A lone histidine sits on a strand of HypC, a hydrogenase maturation factor from Helicobacter hepaticus, in a site shared with hydrophobic loops and a partly charged helix. What does a nanobody need to bind there? Every structure and outcome here is computed by a structural model, plausible but unmeasured.

Target: MCLAIPSKVVEIKDNNMAVVDTLGVSREASLDLLNESVNIGDWVLLHIGYVMSKIDEESARESLRLYEQILQSMQEEENERIEANK

Starting nanobody: EVQLVESGGGLVQPGGSLTLSCAASGFTFRLYDMAWYRQAPGKKRELVAGVDAIGNPLYMDSVKGRFTISRDNAKNSVYLQMNSLRAEDTAVYYCAAESILRADGRYWGQGTLVTVSS

Predicted structure:
Amino acid sequence: MCLAIPSKVVEIKDNNMAVVDTLGVSREASLDLLNESVNIGDWVLLHIGYVMSKIDEESARESLRLYEQILQSMQEEENERIEANK
Amino acid sequence: EVQLVESGGGLVQPGGSLTLSCAASGFTFRLYDMAWYRQAPGKKRELVAGVDAIGNPLYMDSVKGRFTISRDNAKNSVYLQMNSLRAEDTAVYYCAAESILRADGRYWGQGTLVTVSS
Repeated sequence: MCLAIPSKVVEIKDNNMAVVDTLGVSREASLDLLNESVNIGDWVLLHIGYVMSKIDEESARESLRLYEQILQSMQEEENERIEANK
Repeated sequence: EVQLVESGGGLVQPGGSLTLSCAASGFTFRLYDMAWYRQAPGKKRELVAGVDAIGNPLYMDSVKGRFTISRDNAKNSVYLQMNSLRAEDTAVYYCAAESILRADGRYWGQGTLVTVSS
């Protein structure tokens, strides 16, 4: 349903938080919505700074390709809009 | 300079409604996830609702069915429609912006107070 972004768990912190790597960018994400534990190296789906579920690596890689294409298209559309409004 | 400016907070009776607004500037708004957080006195700041860059919402269970988040990319604004308000919704509400795909940190507004009381 939602386009949640795949990320890899690189650190587990206190207060039910994890550090995840999303396309080479590390950021904190909350585990408050997840009803299972995570381990370092697990792939997870991230939405609005929250881990939503675990996902296998093959599925994660495929979803990342799609997410990247969508975001690149949004950036290109925004650049075209800026140019057209000059 | 990045700015997020919340408005629309106030005093309302239980069962009432409020609409919060957040006007953004200083970044490419449509490429950011937007969210509303709240912090009641003595509590930690918690997510209320969010909407990602492509328009998909996420709601915490405590507000599902009562609150609606939306965004208007043409106006660089995000909104939180709050209905059926309860005393437990009393908090300072903060607008936040985050890009998952960039090294940029999360940006915060200064907050707007919502008080639900008789």

Numbering runs sequentially along each chain, without an antibody scheme. Mutations are always in the binder, and each variant is built on and compared with the current lead.

## Variant 1

A53 in CDR2 grazes target M74, while E98 in CDR3 forms a salt bridge with target R27. How does binding respond to A to I at position 53 with E to D at 98?

Prediction: Essentially unchanged, so the starting design remains the current lead. Isoleucine reaches target Y67, L71 and M74, and aspartate keeps the bridge, but binder R30 loses a hydrogen bond. Gains and losses may cancel.

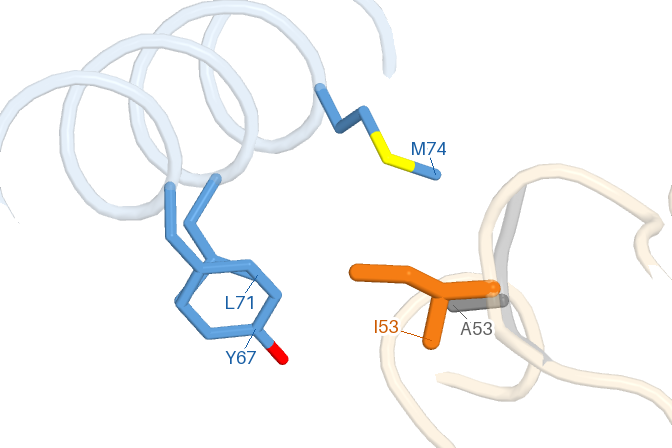
A to I at 53 beside target Y67, L71 and M74, with the old side chain gray, the new orange and target residues blue. These views use one predicted model apiece and draw its polar contacts as dashes; the text counts only contacts that most of the models share.

## Variant 2

A35 skims target I48, I100 rests against target I5, T22, R27 and L46, and D104 has no steady partner. Is binding better with A to S at position 35, I to F at 100 and D to N at 104?

Prediction: No, about the same, and none is kept. The binder's placement is uncertain, so its contacts cannot be read.

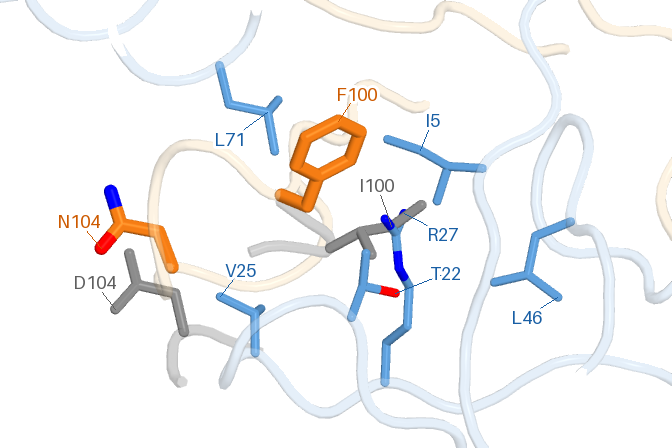
I to F at 100 and D to N at 104, with target I5, T22, R27 and L46.

## Variant 3

T28 in CDR1 touches target E78, I54 meets target L3 and M74, and R102 brushes target V25, R27 and Q75. Is binding enhanced by T to S at position 28, I to F at 54 and R to K at 102?

Prediction: Yes, enhanced, and this becomes the current lead. Serine adds a hydrogen bond to target E78, phenylalanine extends the hydrophobic packing to target I70, and lysine stays peripheral. Either gain could help, but neither is isolated.

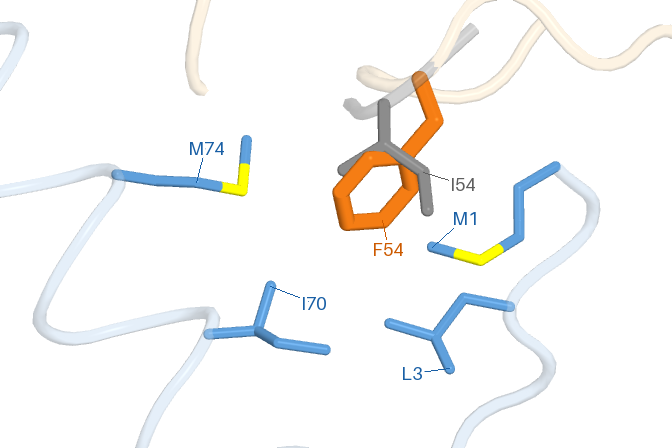
I to F at 54, with target M1, L3, I70 and M74.

## Variant 4

In CDR2, G50 scarcely reaches target I48, while L58 lies against target H47, I48 and Y50. Should we expect G to Y at position 50 with L to Y at 58 to change binding?

Prediction: Yes, greatly for the worse. No reliable complex emerges, and two added rings may simply be too bulky.

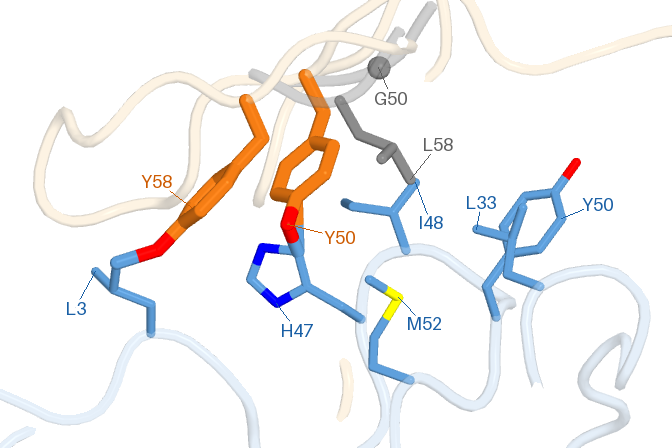
G to Y at 50 and L to Y at 58, with target H47, I48 and Y50.

## Variant 5

A53 still only grazes target M74. Does A to I at position 53, on its own, damage binding?

Prediction: It doesn't; binding improves, and the mutation joins the current lead. Isoleucine settles against target M74, plausibly covering hydrophobic surface that alanine leaves open. Variant 1 has a different background and a second mutation, either of which could mask this benefit.

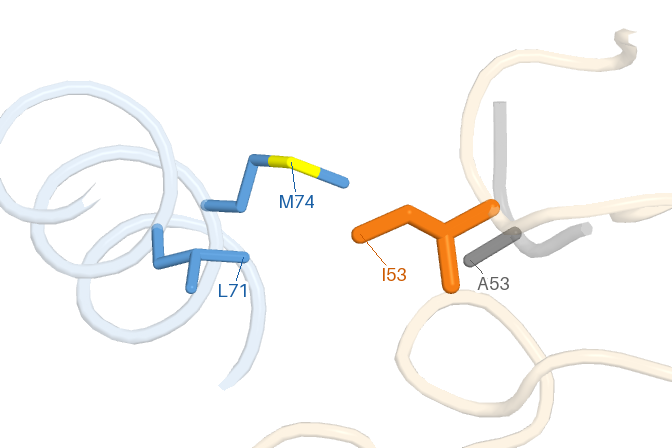
A to I at 53, with target L71 and M74.

## Variant 6

G50, with no side chain, lies just within reach of target I48. What does G to M at position 50 do to binding?

Prediction: Severely impaired binding, with no dependable placement. This mutation acts alone, suggesting that there is no room for a long side chain, even a flexible one.

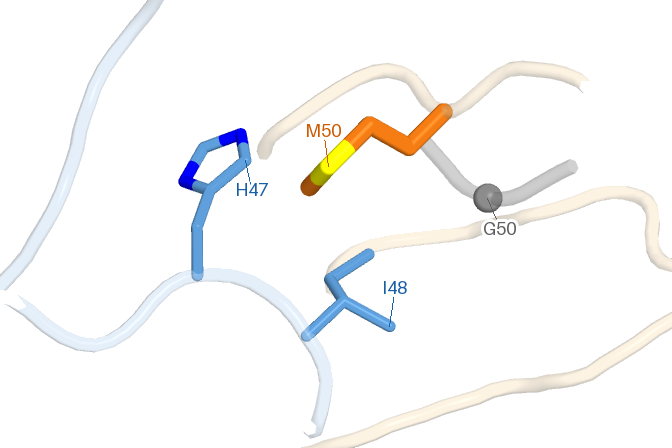
G to M at 50, with target H47 and I48.

## Variant 7

I100 hydrogen-bonds through its backbone to target R27. Does the nanobody bind better with I to Y at position 100?

Prediction: No, worse. Tyrosine keeps that bond and touches target I5, but packing elsewhere against target H47, I48 and Q75 is lost. The ring may shift how the binder sits.

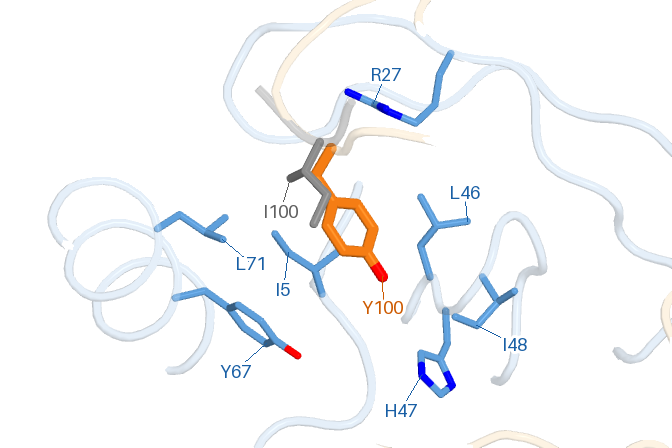
I to Y at 100, with target I5, R27, L46 and H47.

## Variant 8

F54 leans on Y67 and I70 of the target helix. Does F to L at position 54 enhance binding?

Prediction: No, it is essentially unaltered, and phenylalanine stays. Leucine meets target L3 and M74 instead, apparently trading one hydrophobic patch for another.

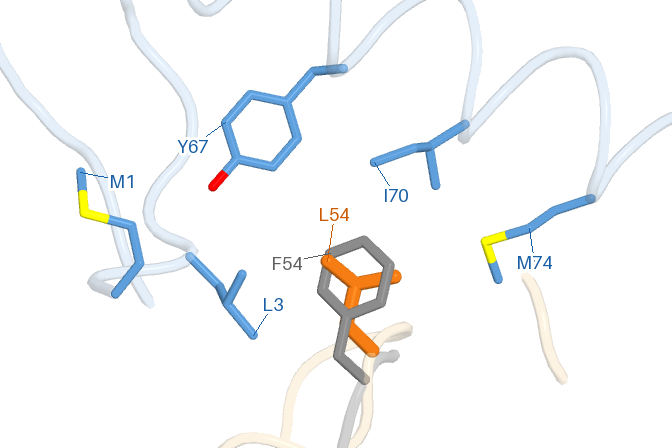
F to L at 54, with target L3, Y67, I70 and M74.

## Variant 9

R30 in CDR1 lies against target E78 and the similarly positive target R81. Will R to D at position 30 leave binding intact or change it?

Prediction: Change it, for the worse. Aspartate only skims target M74, and binder S28 lets go of target E78. A short acid probably sacrifices packing and repels that glutamate.

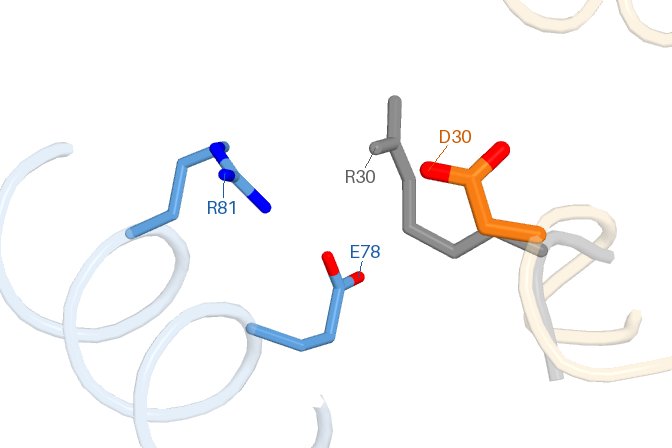
R to D at 30, with target E78 and R81.

## Variant 10

S28 hydrogen-bonds to target E78, and the backbone of S99 to target R27. How does binding fare with S to H at position 28 and S to W at 99?

Prediction: Greatly impaired. Histidine bonds to target Q75 instead, tryptophan finds little contact, and binder positions 99 and 100 both lose backbone bonds to target R27. CDR3 may be displaced, though either mutation could be responsible.

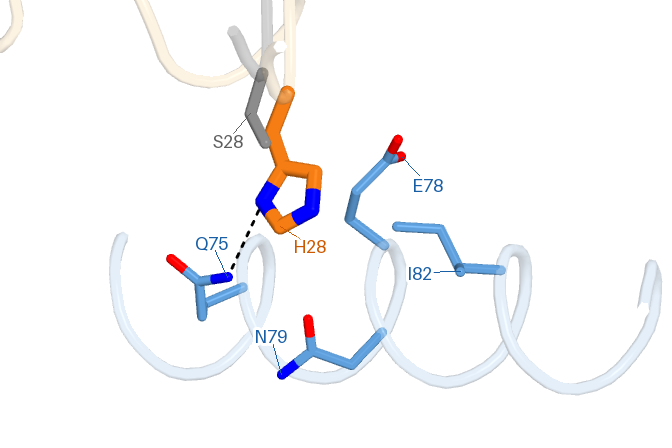
S to H at 28, with target Q75, E78 and I82.

## Variant 11

R30 spans target E78 and R81. Is binding better with R to I at position 30?

Prediction: No, worse. Isoleucine still touches target E78, but neighbouring binder L31 loses target M74, Q75 and E78, which may explain the cost.

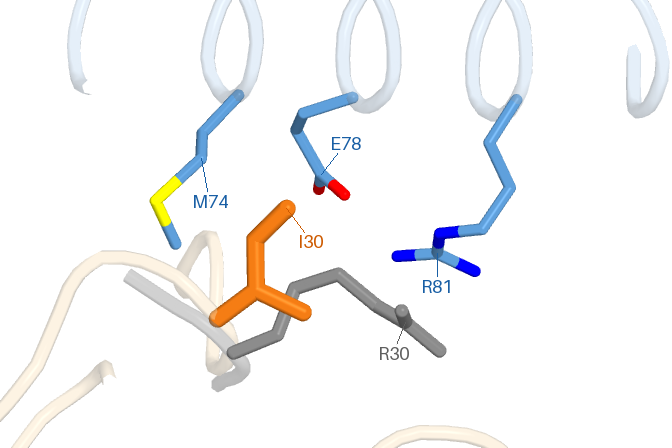
R to I at 30, with target M74, E78 and R81.

## Variant 12

L31 nestles against target M74, Q75 and E78. Is binding enhanced by L to F at position 31?

Prediction: No, essentially unaltered, so leucine stays. The ring keeps the same partners, suggesting room for either hydrophobe, although binder S28 and D52 lose hydrogen bonds.

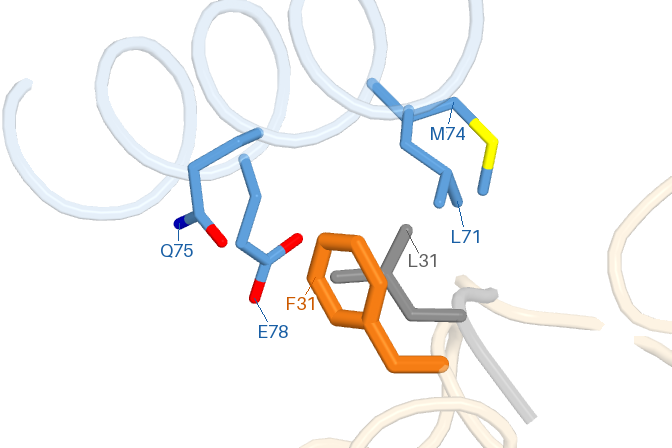
L to F at 31, with target M74, Q75 and E78.

## Variant 13

N56 in CDR2 touches target C2 and hydrogen-bonds to target M1 and H47, while L101 meets target L71. Should N to I at position 56 with L to H at 101 change binding?

Prediction: No, they leave it intact, and neither is kept. Isoleucine finds target L3 and retains the backbone bond to target H47, while histidine still meets target L71. Those preserved contacts may suffice.

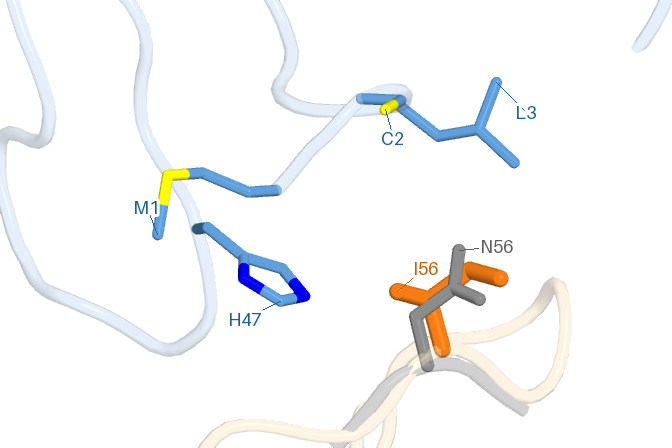
N to I at 56, with target M1, C2, L3 and H47.

## Variant 14

P57 makes only glancing contact with target H47. What happens to binding with P to K at position 57?

Prediction: It is impaired. Lysine is equally peripheral, but binder N56 loses its backbone bond to target H47. Proline's rigidity probably helps shape CDR2.

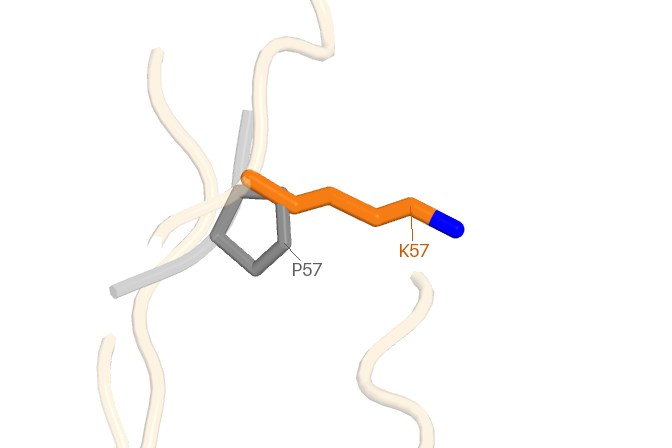
P to K at 57, with no target residue near enough to draw.

## Variant 15

R30 contacts target E78 and R81, and I53 covers target M74. Do R to W at position 30 and I to R at 53 give better binding?

Prediction: No, far worse, without a trustworthy arrangement of the complex. Placing a charge against hydrophobic surface is a plausible cause, but tryptophan may contribute.

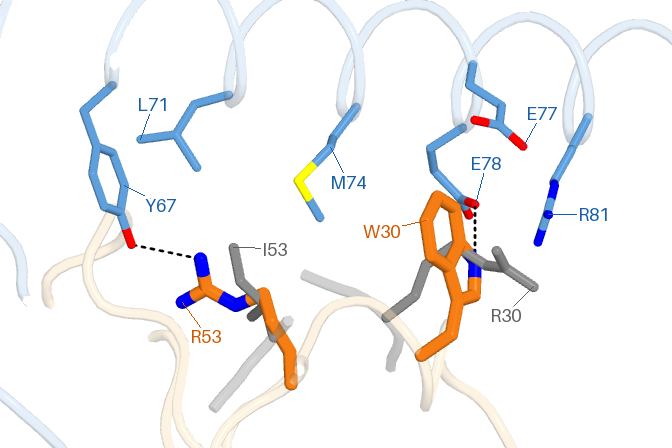
R to W at 30 and I to R at 53, with target M74, E78 and R81.

## Variant 16

S28 bonds to target E78, G50 skims target I48, and D52 hydrogen-bonds to target H47. Is binding enhanced by S to N at position 28, G to L at 50 and D to E at 52?

Prediction: No, sharply diminished, and the placement is unresolved. Crowding at 50 would fit variant 6, though the other mutations could also disturb hydrogen bonds.

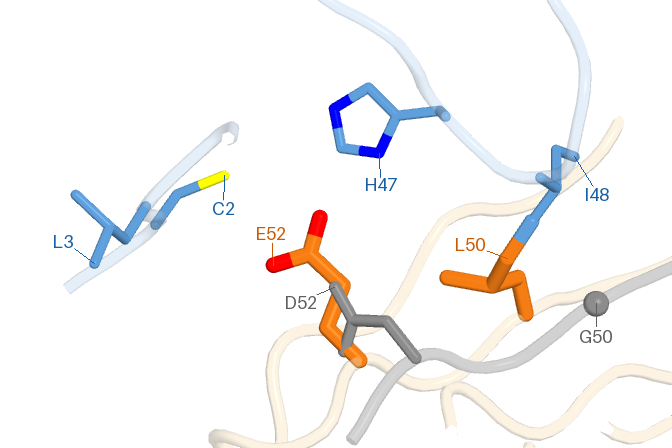
G to L at 50 and D to E at 52, with target H47 and I48.

## Variant 17

R30 adjoins target E78 and R81, and E98 pairs with target R27. Will R to V at position 30 with E to D at 98 preserve binding or change it?

Prediction: Preserve it, and the current lead stands. Valine touches target E78, while aspartate loses the salt bridge. The contacts do not clearly explain why this is tolerated when isoleucine at 30 is not.

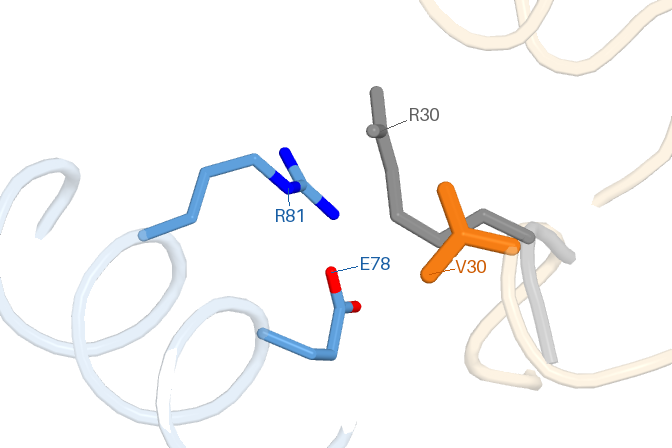
R to V at 30, with target E78 and R81.

## Variant 18

N56 engages target M1, C2 and H47, and the S99 backbone bonds to target R27. Do N to F at position 56 and S to Y at 99 damage binding?

Prediction: They don't; binding improves, and both enter the current lead. Phenylalanine covers target M1 and C2, keeping the backbone bond to target H47. Tyrosine makes little contact, but binder I100 and L101 gain packing against target T22, R27 and L23. Better packing in either loop could account for the gain.

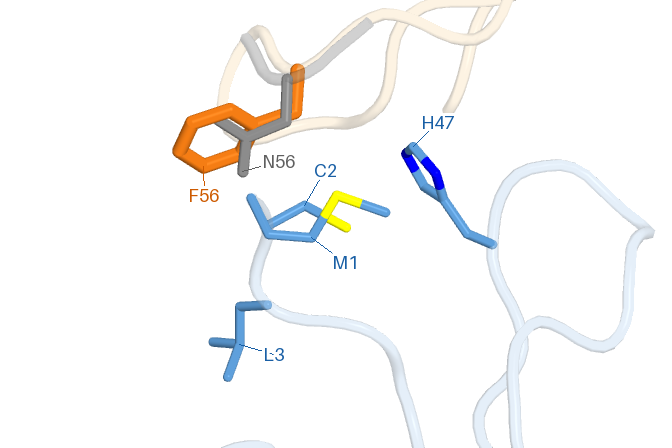
N to F at 56, with target M1, C2, L3 and H47.

## Variant 19

G50 borders target I48, L58 covers target L33, I48 and Y50, and E98 pairs with target R27. How does binding respond to G to A at position 50, L to S at 58 and E to D at 98?

Prediction: Severely impaired. Alanine meets target I48 and the salt bridge survives, but serine abandons leucine's hydrophobic patch and bonds to target H47, which binder D52 releases. Lost packing and crowding are both plausible causes.

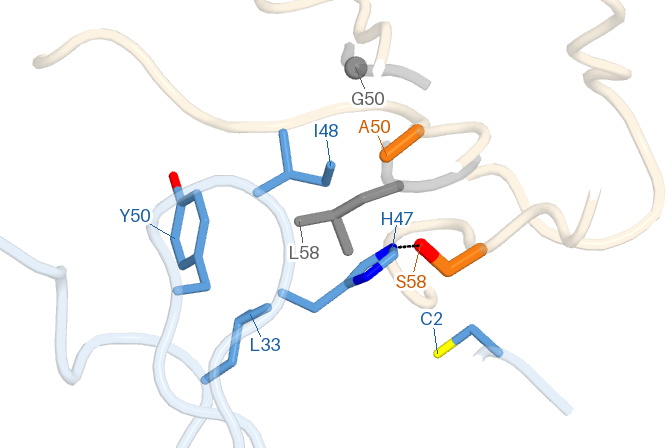
G to A at 50 and L to S at 58, with target L33, H47, I48 and Y50.

## What does HypC want from a binder?

Variant 18 is the best overall, predicted to bind far better than the start, with moderate confidence in its interface. It carries T to S at 28, A to I at 53, I to F at 54, N to F at 56, S to Y at 99 and R to K at 102.

Final nanobody: EVQLVESGGGLVQPGGSLTLSCAASGFSFRLYDMAWYRQAPGKKRELVAGVDIFGFPLYMDSVKGRFTISRDNAKNSVYLQMNSLRAEDTAVYYCAAEYILKADGRYWGQGTLVTVSS

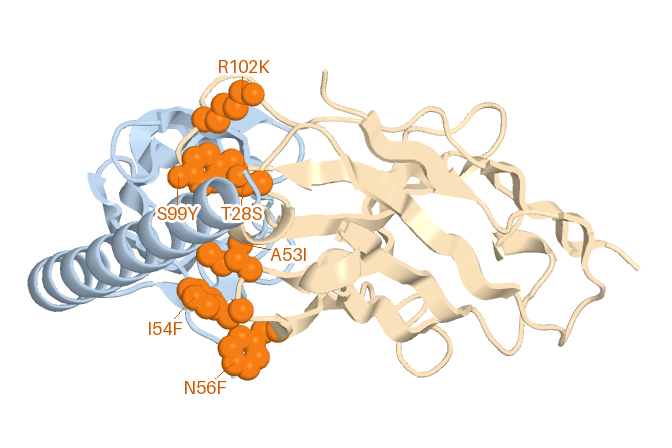
The final complex, with the target pale blue, the binder pale orange and mutated side chains as orange spheres.

The predictions favor a largely hydrophobic CDR2: isoleucine at 53 against target M74, phenylalanine or leucine at 54, and leucine at 58 over target L33, I48 and Y50. Phenylalanine at 56 covers the target's N-terminus, though its benefit appears only alongside tyrosine at 99. Amid this packing, binder D52 and the backbone at 56 hydrogen-bond to target H47.

Along the target helix, they favor serine at 28, arginine at 30 and leucine or phenylalanine at 31. In CDR3, they favor an acid at 98 facing target R27, followed by aliphatic packing at 100 and 101.

They argue against aspartate or isoleucine at 30, lysine replacing proline at 57, and tyrosine at 100. Above all, they favor keeping glycine at 50, since every variant that replaces it is predicted to bind far worse.